The target is 5-carboxymethyl-2-hydroxymuconate isomerase from Rhodobacterales, possibly a single domain of it. The binder is an antibody Fv made of two chains, VH and VL.

Target sequence: MPHATLSYSADLDIDAPALLQEIEEILNAHDPGAGPCKGRAYPAQEFLHTHVLIRISALSKPHRDAAFTAALLSDLEMRIKARLSQACYFTLAIDYSGPNYVTNRFTPEA

Starting design: VH: EVQLLESGGRLVQPGGSLTLSCAASGFTLNNGVMSWLRQAPGKGLEWVSGINLSNGVTYYAASVKGRFTISRDNSKNTLYLQMNSLTADDTAVYYCAKIGVTPETAYGFAYWGQGTLVTVSS VL: DIQMTQSPSTLSASVGDRVNITCRASQSINSYLAWYQQKPGKAPKFLMYKASNLQTGVPSRFSGSGSGTEFTLTISSLQPDDFATYYCQHAGIAGTTFGQGTKVEIK

Modelled complex:
């Protein structure tokens, strides 16, 4: 169920598709069962302060404990920052969803 | 230029304690991960401990957890490893190393010190 | 923890030989594998990142391949400077592990 949202001030030169792909690769390296991480990017033309905000949502699972999450955040931080060439405020967060969700791969009926 | 210089390695008795230092220059201790690694004589590399410099979160190998403490002093630009309850299995050259935040440095230990020898003689 | 297994443990070769060193991970690590070169009495040198990307200053005779669980370091034409021990590493922040090493010796 993972999703990634990349929000950033438009004065940043970010290769958003490549960064979103890296986020998926890092997540799957830490958790092979996570599956696809659906990503989208929002460059903000109107903004205050040069910044990037990255939010990753995933399902709460017993193996996604504090130690797992800390290690994942550290890898994500380092490798996302490696793709940023300009000084900016940086925020990265992982949010775990509780039981109130529906997720699947939808195929329209013929 | 990034440089790392370990010190403090010496001969200690089993059960003893020792603090290793790693003086850093060419960067500040505010981004990346710094780690201690070791290599027993004639053996391979073993990761020992790490610290995320952005948030201070620490990590330990199972073989040292509870006995070793990684820390830093940003005012001295220095990383430390406090080692307690030492045994012969802890005899090794200890390296300080860094993972950075650039394409070439974020995917492995890009910077290494020269190493400092710790000998635990029983 | 992810176990990293290198083969061979020792490799005897002559200058000019093509050599291959294999590294296997106990579970998929995608392409997050690093290679290091170490000479006696020296710290390891970071050689390659993300399985196939050379560090600055590493000669083009070095190449890397693989993803998932199986990786190969290739030296296309071995030079005197290449006699060393090579380590692979599952490149992570916590619980990172190294292969046991492959010593490349002169035949």
């Amino acid at each position: 169920m993972p999703h990634a949202t990349l929000s950033y001030s438009a004065d940043l030169d970010i290769d958003a598709p490549a960064l979103l792909q890296e986020i998926e690769e890092i997540l799957n390296a830490h958790d092979p069962g996570a599956g696809p991480c659906k990503g989208r990017a929002y460059p903000a033309q109107e903004f205050l302060h040069t910044h990037v905000l990255i939010r990753i949502s995933a399902l709460s699972k017993p193996h996604r404990d504090a130690a797992f999450t800390a290690a994942l955040l550290s890898d994500l931080e380092m490798r996302i920052k490696a793709r940023l060439s300009q000084a900016c405020y940086f925020t990265l967060a992982i949010d775990y969803s509780g039981p109130n969700y529906v997720t699947n791969r939808f195929t329209p009926e013929a | 230029e990034v440089q790392l210089l370990e010190s403090g390695g010496r001969l200690v008795q089993p059960g003893g304690s020792l603090t290793l230092s790693c003086a850093a220059s060419g960067f500040t201790l505010n981004n990346g991960v710094m780690s201690w690694l070791r290599q027993a004589p004639g053996k391979g590399l073993e990761w020992v401990s790490g610290i995320n410099l952005s948030n201070g979160v620490t990590y330990y190998a199972a073989s040292v957890k509870g006995r070793f403490t990684i820390s830093r002093d940003n005012s001295k630009n220095t990383l430390y490893l406090q080692m307690n309850s030492l045994t012969a299995d802890d005899t090794a050259v200890y390296y300080c190393a860094k993972i950075g935040v650039t394409p070439e440095t974020a995917y492995g230990f890009a910077y290494w010190g020269q190493g400092t020898l710790v000998t635990v003689s029983s | 923890d992810i176990q990293m297994t290198q083969s061979p443990s020792t490799l005897s070769a002559s200058v000019g030989d093509r050599v291959n060193i294999t590294c296997r991970a106990s579970q998929s690590i995608n392409s997050y594998l690093a290679w290091y070169q170490q000479k006696p009495g020296k710290a390891p040198k970071f050689l390659m990142y993300k399985a196939s990307n050379l560090q600055t200053g590493v000669p083009s005779r070095f190449s890397g391949s693989g993803s998932g669980t199986e990786f190969t370091l290739t030296i296309s034409s071995l030079q005197p400077d290449d006699f060393a021990t090579y380590y692979c590493q599952h490149a992570g922040i916590a619980g990172t592990t190294f292969g046991q090493g492959t010593k490349v010796e002169i035949k």

Residues are numbered sequentially along each chain. All structures and binding effects described here are model predictions, not experimental findings.

In its modelled pose, the starting design sits mainly on helical surface of the target. VH Y59 reaches target A70, A71 and S74, while VH N52 and S54 hydrogen-bond nearby, N52 to target S74 and E77 and S54 to E77. The third VH loop lies over target M78, R79, K81 and A82, with VH Y107 hydrogen-bonded to target E22. On the VL side, Y32 also hydrogen-bonds to target E22, K50 forms a salt bridge with it, and I93 rests on target S74, D75 and M78. The surface therefore mixes small alanines, one greasy methionine and several charged groups. This is the first working design, and each mutant below is compared with the working design of its moment.

## Trial 1: VH Y59F

What happens when Y59, in the second VH loop, loses only its hydroxyl?

Prediction: the mutant scores above the working design and replaces it. Y59 hydrogen-bonded to the backbone of target A70 and to target S74. F59 gives up both bonds but keeps its ring against target A70 and A71. A likely reason is that a fully nonpolar ring suits this alanine patch better than one carrying a polar group.

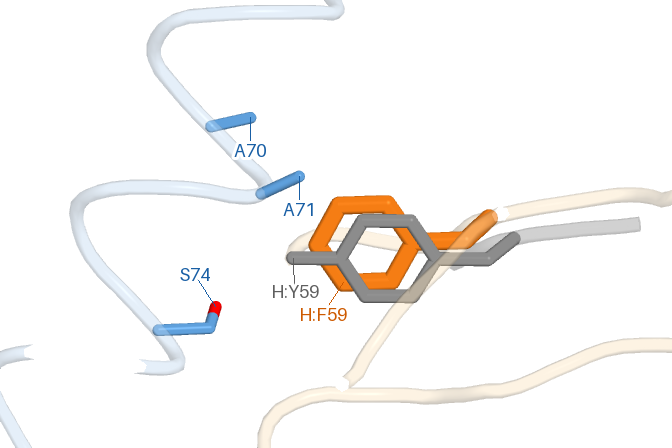
VH Y59F beside target A70, A71 and S74, with the old side chain in gray, the new one in orange and the target's residues in blue. These views use one predicted model apiece and draw its polar contacts as dashes; the text counts only contacts that most of the models share.

## Trial 2: VL A91W

Can a small residue in the third VL loop be exchanged for the largest aromatic one?

Prediction: binding is reduced, and the working design stays. A91 made a backbone hydrogen bond to target R79; W91 loses it and only grazes target D75 and R79. VH V101 also lets go of target M78 and K81, and VH A106 of R79, although VL K50 gains a salt bridge with target E25. The indole is probably too bulky for this spot.

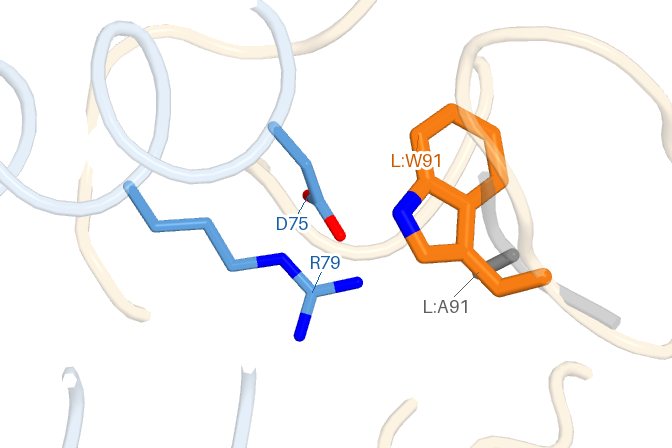
VL A91W, with target D75 and R79.

## Trial 3: VH A106V / VL N30S

What do a slightly larger nonpolar side chain in the third VH loop and a shorter polar one in the first VL loop do together?

Prediction: this double mutant scores above the working design and takes its place. V106 loses a backbone hydrogen bond to target R79 but touches target M78, R79 and A82, the last of these new. S30 hydrogen-bonds to target E25 and rests on A29, where N30 had bonded to the backbone of E25. VL S31 and K50 also pick up target E25. The extra nonpolar surface of valine may help, but the two mutations are not separated.

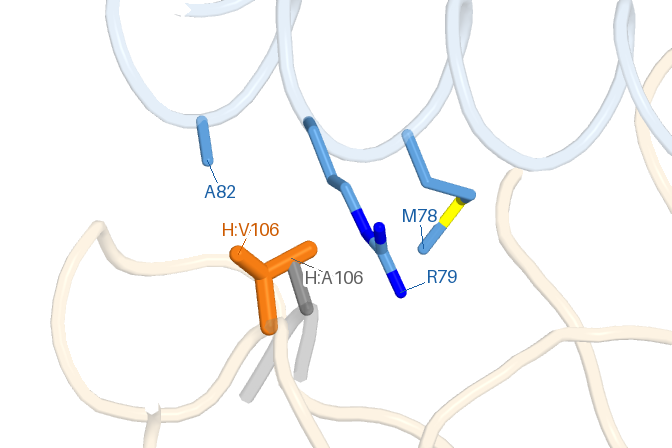
VH A106V, with target M78, R79 and A82.

## Trial 4: VH V33Y / VL G95Y

Two tyrosines arrive at once, one in the first VH loop and one in the third VL loop. Do they help?

Prediction: binding is improved, and the mutant becomes the working design. Y33 stays on target M78, as V33 did. Y95 covers target A71, where G95 had no lasting contact. Two hydrogen bonds disappear, VH N31 to target K81 and VL S30 to target E25. Added aromatic surface plausibly outweighs them, though the pair cannot be split.

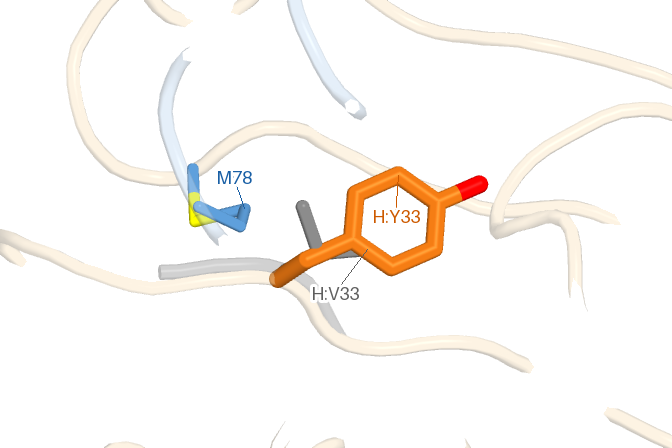
VH V33Y, with target M78.

## Trial 5: VH P103S / VL A91P

How does the working design respond if a proline leaves the third VH loop while another enters the third VL loop?

Prediction: the mutant scores below the working design, which is kept. P103 lay against target A82; S103 hardly meets it. P91 preserves the backbone hydrogen bond to target R79. Contacts from VH I99 to target M78 and from VL S31 to target E25 are also lost. Small, polar serine probably covers the alanine less well, but a cost from P91 cannot be excluded.

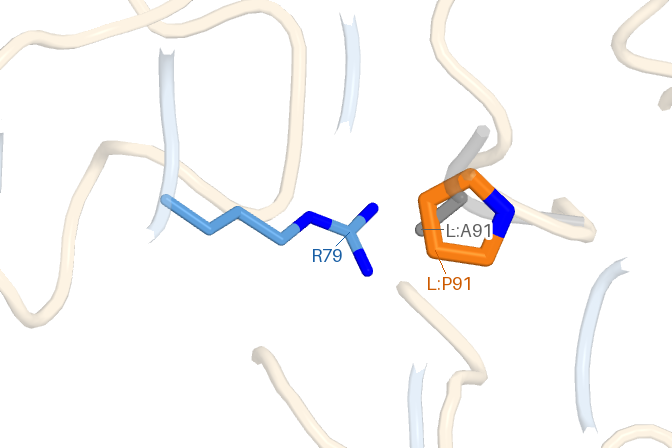
VL A91P, with target R79.

## Trial 6: VL S31H / VL I93V

Do a larger polar residue at 31 and a slightly trimmed nonpolar one at 93 matter?

Prediction: binding is essentially unchanged, and the working design stands. H31 keeps the hydrogen bond to target E25. V93 still touches target S74 and D75 and adds a backbone hydrogen bond to D75, but no longer reaches M78. Elsewhere VH N31 regains target K81, while VL K50 loses E25 and VH I99 loses M78. Both replacements resemble the originals in character, which may be why little changes.

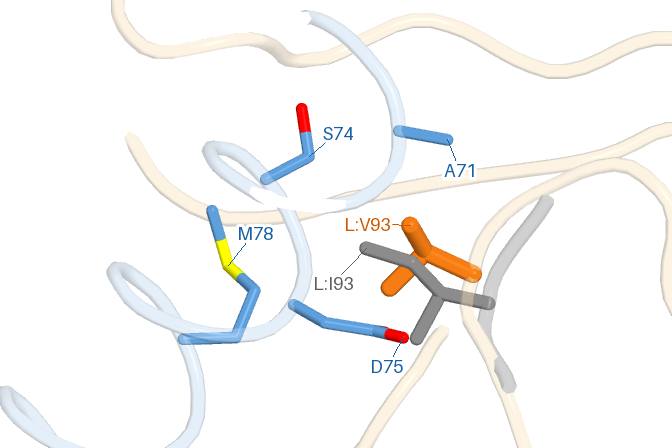
VL I93V, with target A71, S74, D75 and M78.

## Trial 7: VH F59Y / VH Y107T

What if the hydroxyl returns at 59 while the tyrosine at 107 shrinks to threonine?

Prediction: this mutant scores far below the working design, which remains. Y59 recovers its hydrogen bonds to target S74 and the backbone of A70, but leaves A71. T107 has no steady contact, whereas Y107 bonded to target E22 and lay against E22 and R79. Losing that large aromatic side chain is the likelier source of so big a drop, though the trial does not isolate it.

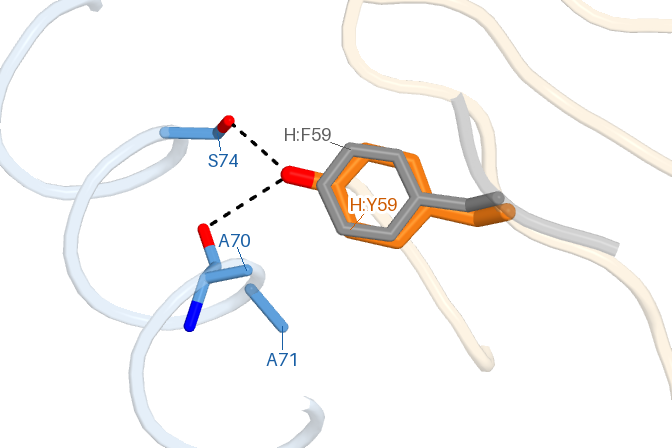
VH F59Y, with target A70, A71 and S74.

## Trial 8: VH V106Y / VL I29V

Valine at 106 becomes tyrosine, and VL I29 loses a little bulk. Which way does the score move?

Prediction: far down, so the working design is retained. V106 touched target M78, R79 and A82; Y106 keeps only A82. V29 grazes target A29 just as I29 did. VH I99 also leaves target M78, and VH P103 leaves A82. Tyrosine is probably too large at 106, and the near-identical contact at VL 29 offers no rival explanation.

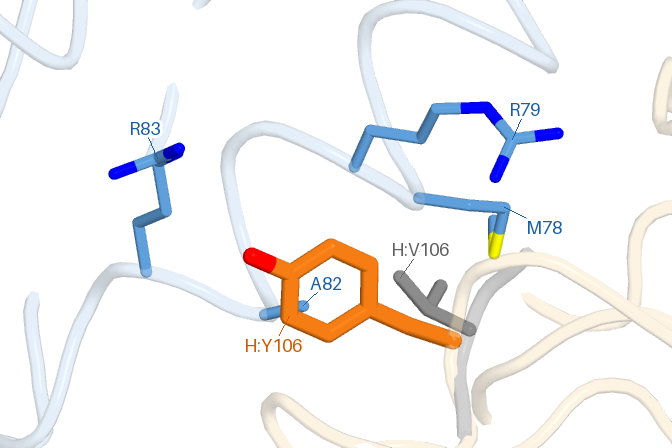
VH V106Y, with target M78, R79, A82 and R83.

## Trial 9: VL Y95F

Does the tyrosine at VL 95 need its hydroxyl?

Prediction: apparently not, since the score is about the same, and the working design is left as it was. F95 rests on target A71 exactly as Y95 did. The hydrogen bond from VL S31 to target E25 vanishes without a visible penalty. The ring, rather than the hydroxyl, seems to do the work.

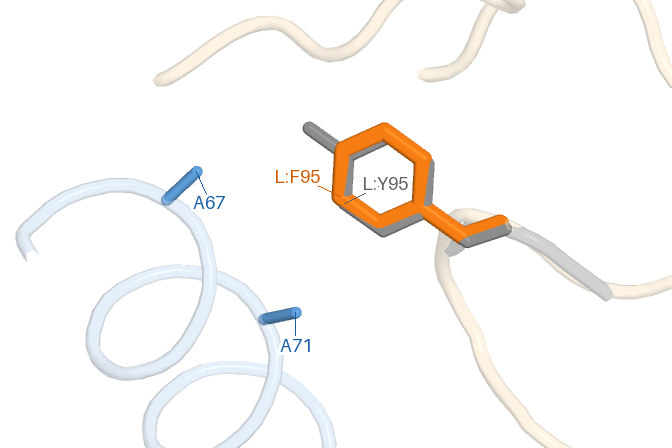
VL Y95F, with target A67 and A71.

## Trial 10: VH T102L / VH Y107R

Could a positive charge at 107 serve near the acidic target E22, alongside a greasier residue at 102?

Prediction: binding is strongly reduced, and the working design holds. R107 does form a salt bridge with target E22, replacing the hydrogen bond and ring contacts of Y107, but it also sits near target R79 and R83. L102 only brushes target A82, as T102 did. Repulsion between like charges is a reasonable explanation.

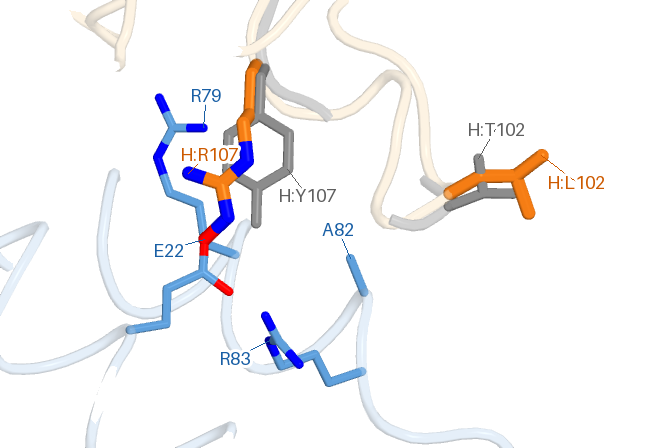
VH Y107R and VH T102L, with target E22, R79, A82 and R83.

## Trial 11: VH T102N / VL G92L

Is there value in filling out glycine at VL 92 while changing one polar residue for another at VH 102?

Prediction: the mutant scores level with the working design and does not replace it. L92 settles on target A29 and H30, where G92 had slight contact with D75 and R79. N102 still only grazes target A82. The contacts do not show why the leucine's new contacts bring no gain.

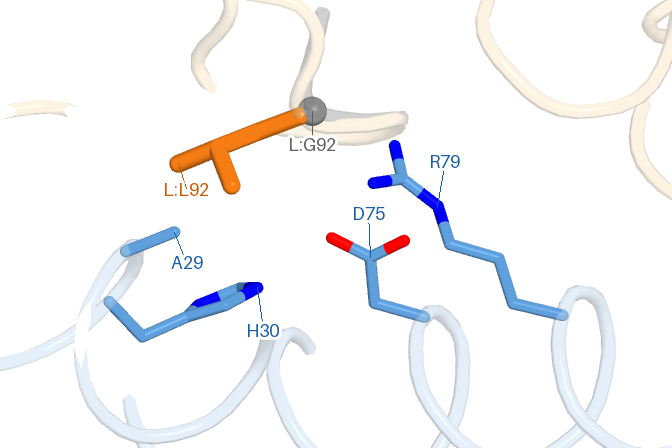
VL G92L, with target A29, H30, D75 and R79.

## Trial 12: VH N31I / VL Y32R

What follows when VH N31 turns nonpolar and VL Y32 becomes arginine?

Prediction: this mutant scores below the working design, which continues. Y32 hydrogen-bonded to target E22 and touched E25, I26, A29 and R79; R32 keeps only A29. The backbone hydrogen bond from VL A91 to target R79 goes too. I31 remains at the margin of target K81. Losing the broad aromatic contact at VL 32 probably hurts, with some doubt left by the paired mutation.

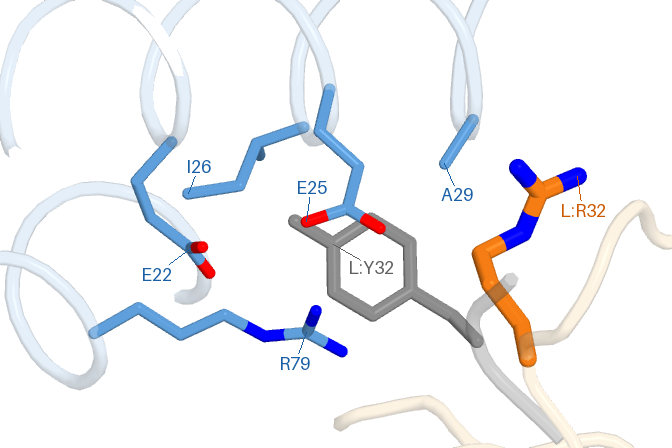
VL Y32R, with target E22, E25, I26, A29 and R79.

## Trial 13: VH V101Y / VL S30V

Can VH 101 take an aromatic ring and VL 30 a nonpolar side chain?

Prediction: binding is unchanged, and the working design is not displaced. V30 spreads over target E25, N28 and A29, where S30 touched only E25. Y101 grazes target A82, as V101 did. Against this, VL S31 and K50 both lose their bonds to target E25. Gains and losses may simply cancel.

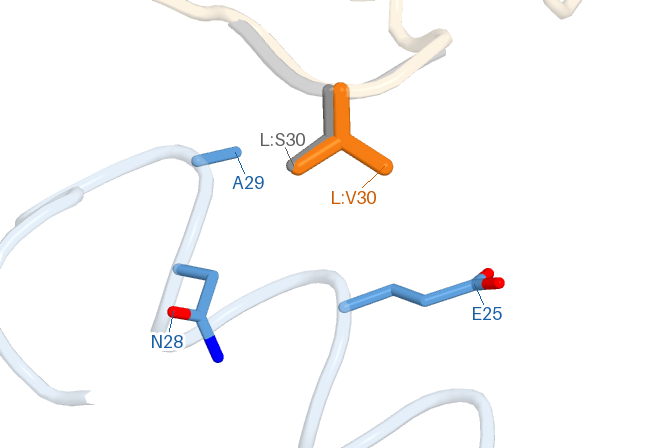
VL S30V, with target E25, N28 and A29.

## Trial 14: VH F59Y / VL I93F

The hydroxyl at 59 returns once more, now with an aromatic ring at VL 93. What is the result?

Prediction: reduced binding, so the working design stays. Y59 again hydrogen-bonds to target S74 and the backbone of A70 while covering A70 and A71. F93 touches the same target residues as I93: S74, D75 and M78. The contacts alone do not explain the drop, although it agrees with the gain seen when this hydroxyl was removed by itself.

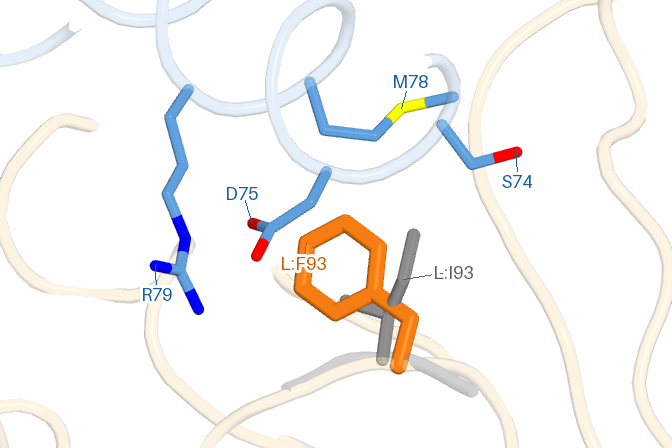
VL I93F, with target S74, D75, M78 and R79.

## Trial 15: VH V106Y / VH Y107Q

Neighbours 106 and 107 change together, to tyrosine and glutamine. How does the pair fare?

Prediction: it scores far below the working design. Y106 touches target R79 and A82 but loses M78. Q107 hydrogen-bonds to target R79, giving up the bond to E22 and the ring contacts. VH P103 also leaves target A82. Excess bulk at 106 and a missing ring at 107 could both contribute; their shares are unknown.

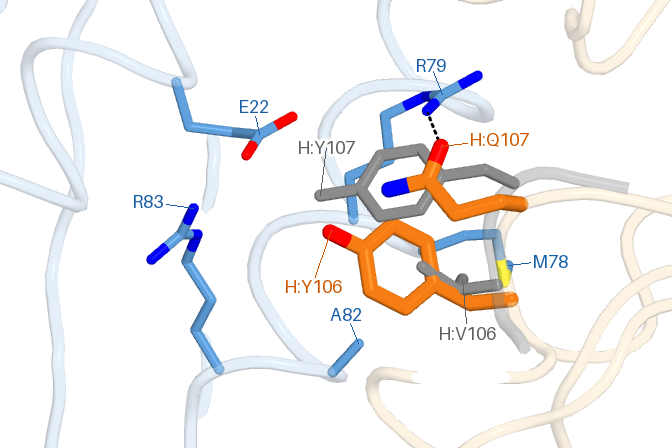
VH V106Y and VH Y107Q, with target E22, M78, R79, A82 and R83.

## The final design

The best design overall is the mutant from Trial 4. It carries VH V33Y, Y59F and A106V with VL N30S and G95Y, and scores far above the starting design.

Final design: VH: EVQLLESGGRLVQPGGSLTLSCAASGFTLNNGYMSWLRQAPGKGLEWVSGINLSNGVTFYAASVKGRFTISRDNSKNTLYLQMNSLTADDTAVYYCAKIGVTPETVYGFAYWGQGTLVTVSS VL: DIQMTQSPSTLSASVGDRVNITCRASQSISSYLAWYQQKPGKAPKFLMYKASNLQTGVPSRFSGSGSGTEFTLTISSLQPDDFATYYCQHAGIAYTTFGQGTKVEIK

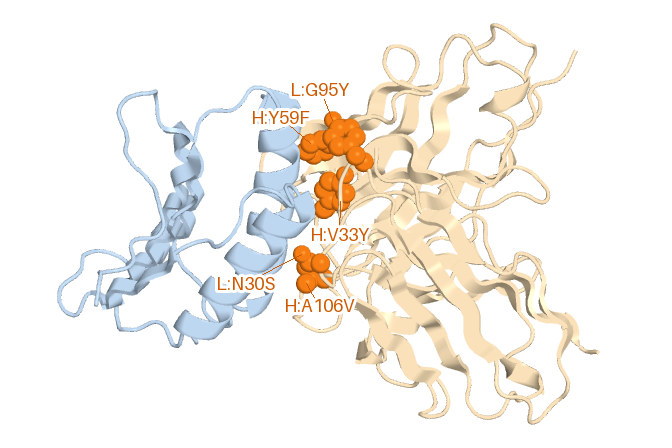
The whole final complex, with the target in pale blue, the binder in pale orange and the side chains that differ from the start as orange spheres.

## What this target wants from a binder

The predictions favor a nonpolar aromatic ring at VH 59, over target A70 and A71. Removing the hydroxyl alone helped, and both mutants that restored it scored lower, though each carried a second mutation.

They also favor tyrosine at VH 107, beside target E22 and R79. Threonine, arginine and glutamine all came with large losses, always in company. A hydrogen bond or salt bridge there did not make up for the lost ring. Tyrosine at VL 32 looks similarly useful, on the evidence of one paired mutant.

At VH 106, a medium nonpolar side chain such as valine fits target M78, R79 and A82, while tyrosine fared badly in both of its pairs. VL 91 is best kept small, because tryptophan alone reduced the score. Proline at VH 103 probably helps cover target A82. An aromatic ring at VL 95 suits target A71, with or without a hydroxyl.

Other positions look more forgiving: valine at VL 93 or VL 30, histidine at VL 31 and leucine at VL 92 all appeared in mutants that scored level. The hydrogen bond from VL S31 to target E25 was lost in several of those, so it is a poor guide to the score. The things to avoid are excess bulk at VH 106 and VL 91, positive charge near target R79 and R83, and trading a well-placed ring for a single polar contact.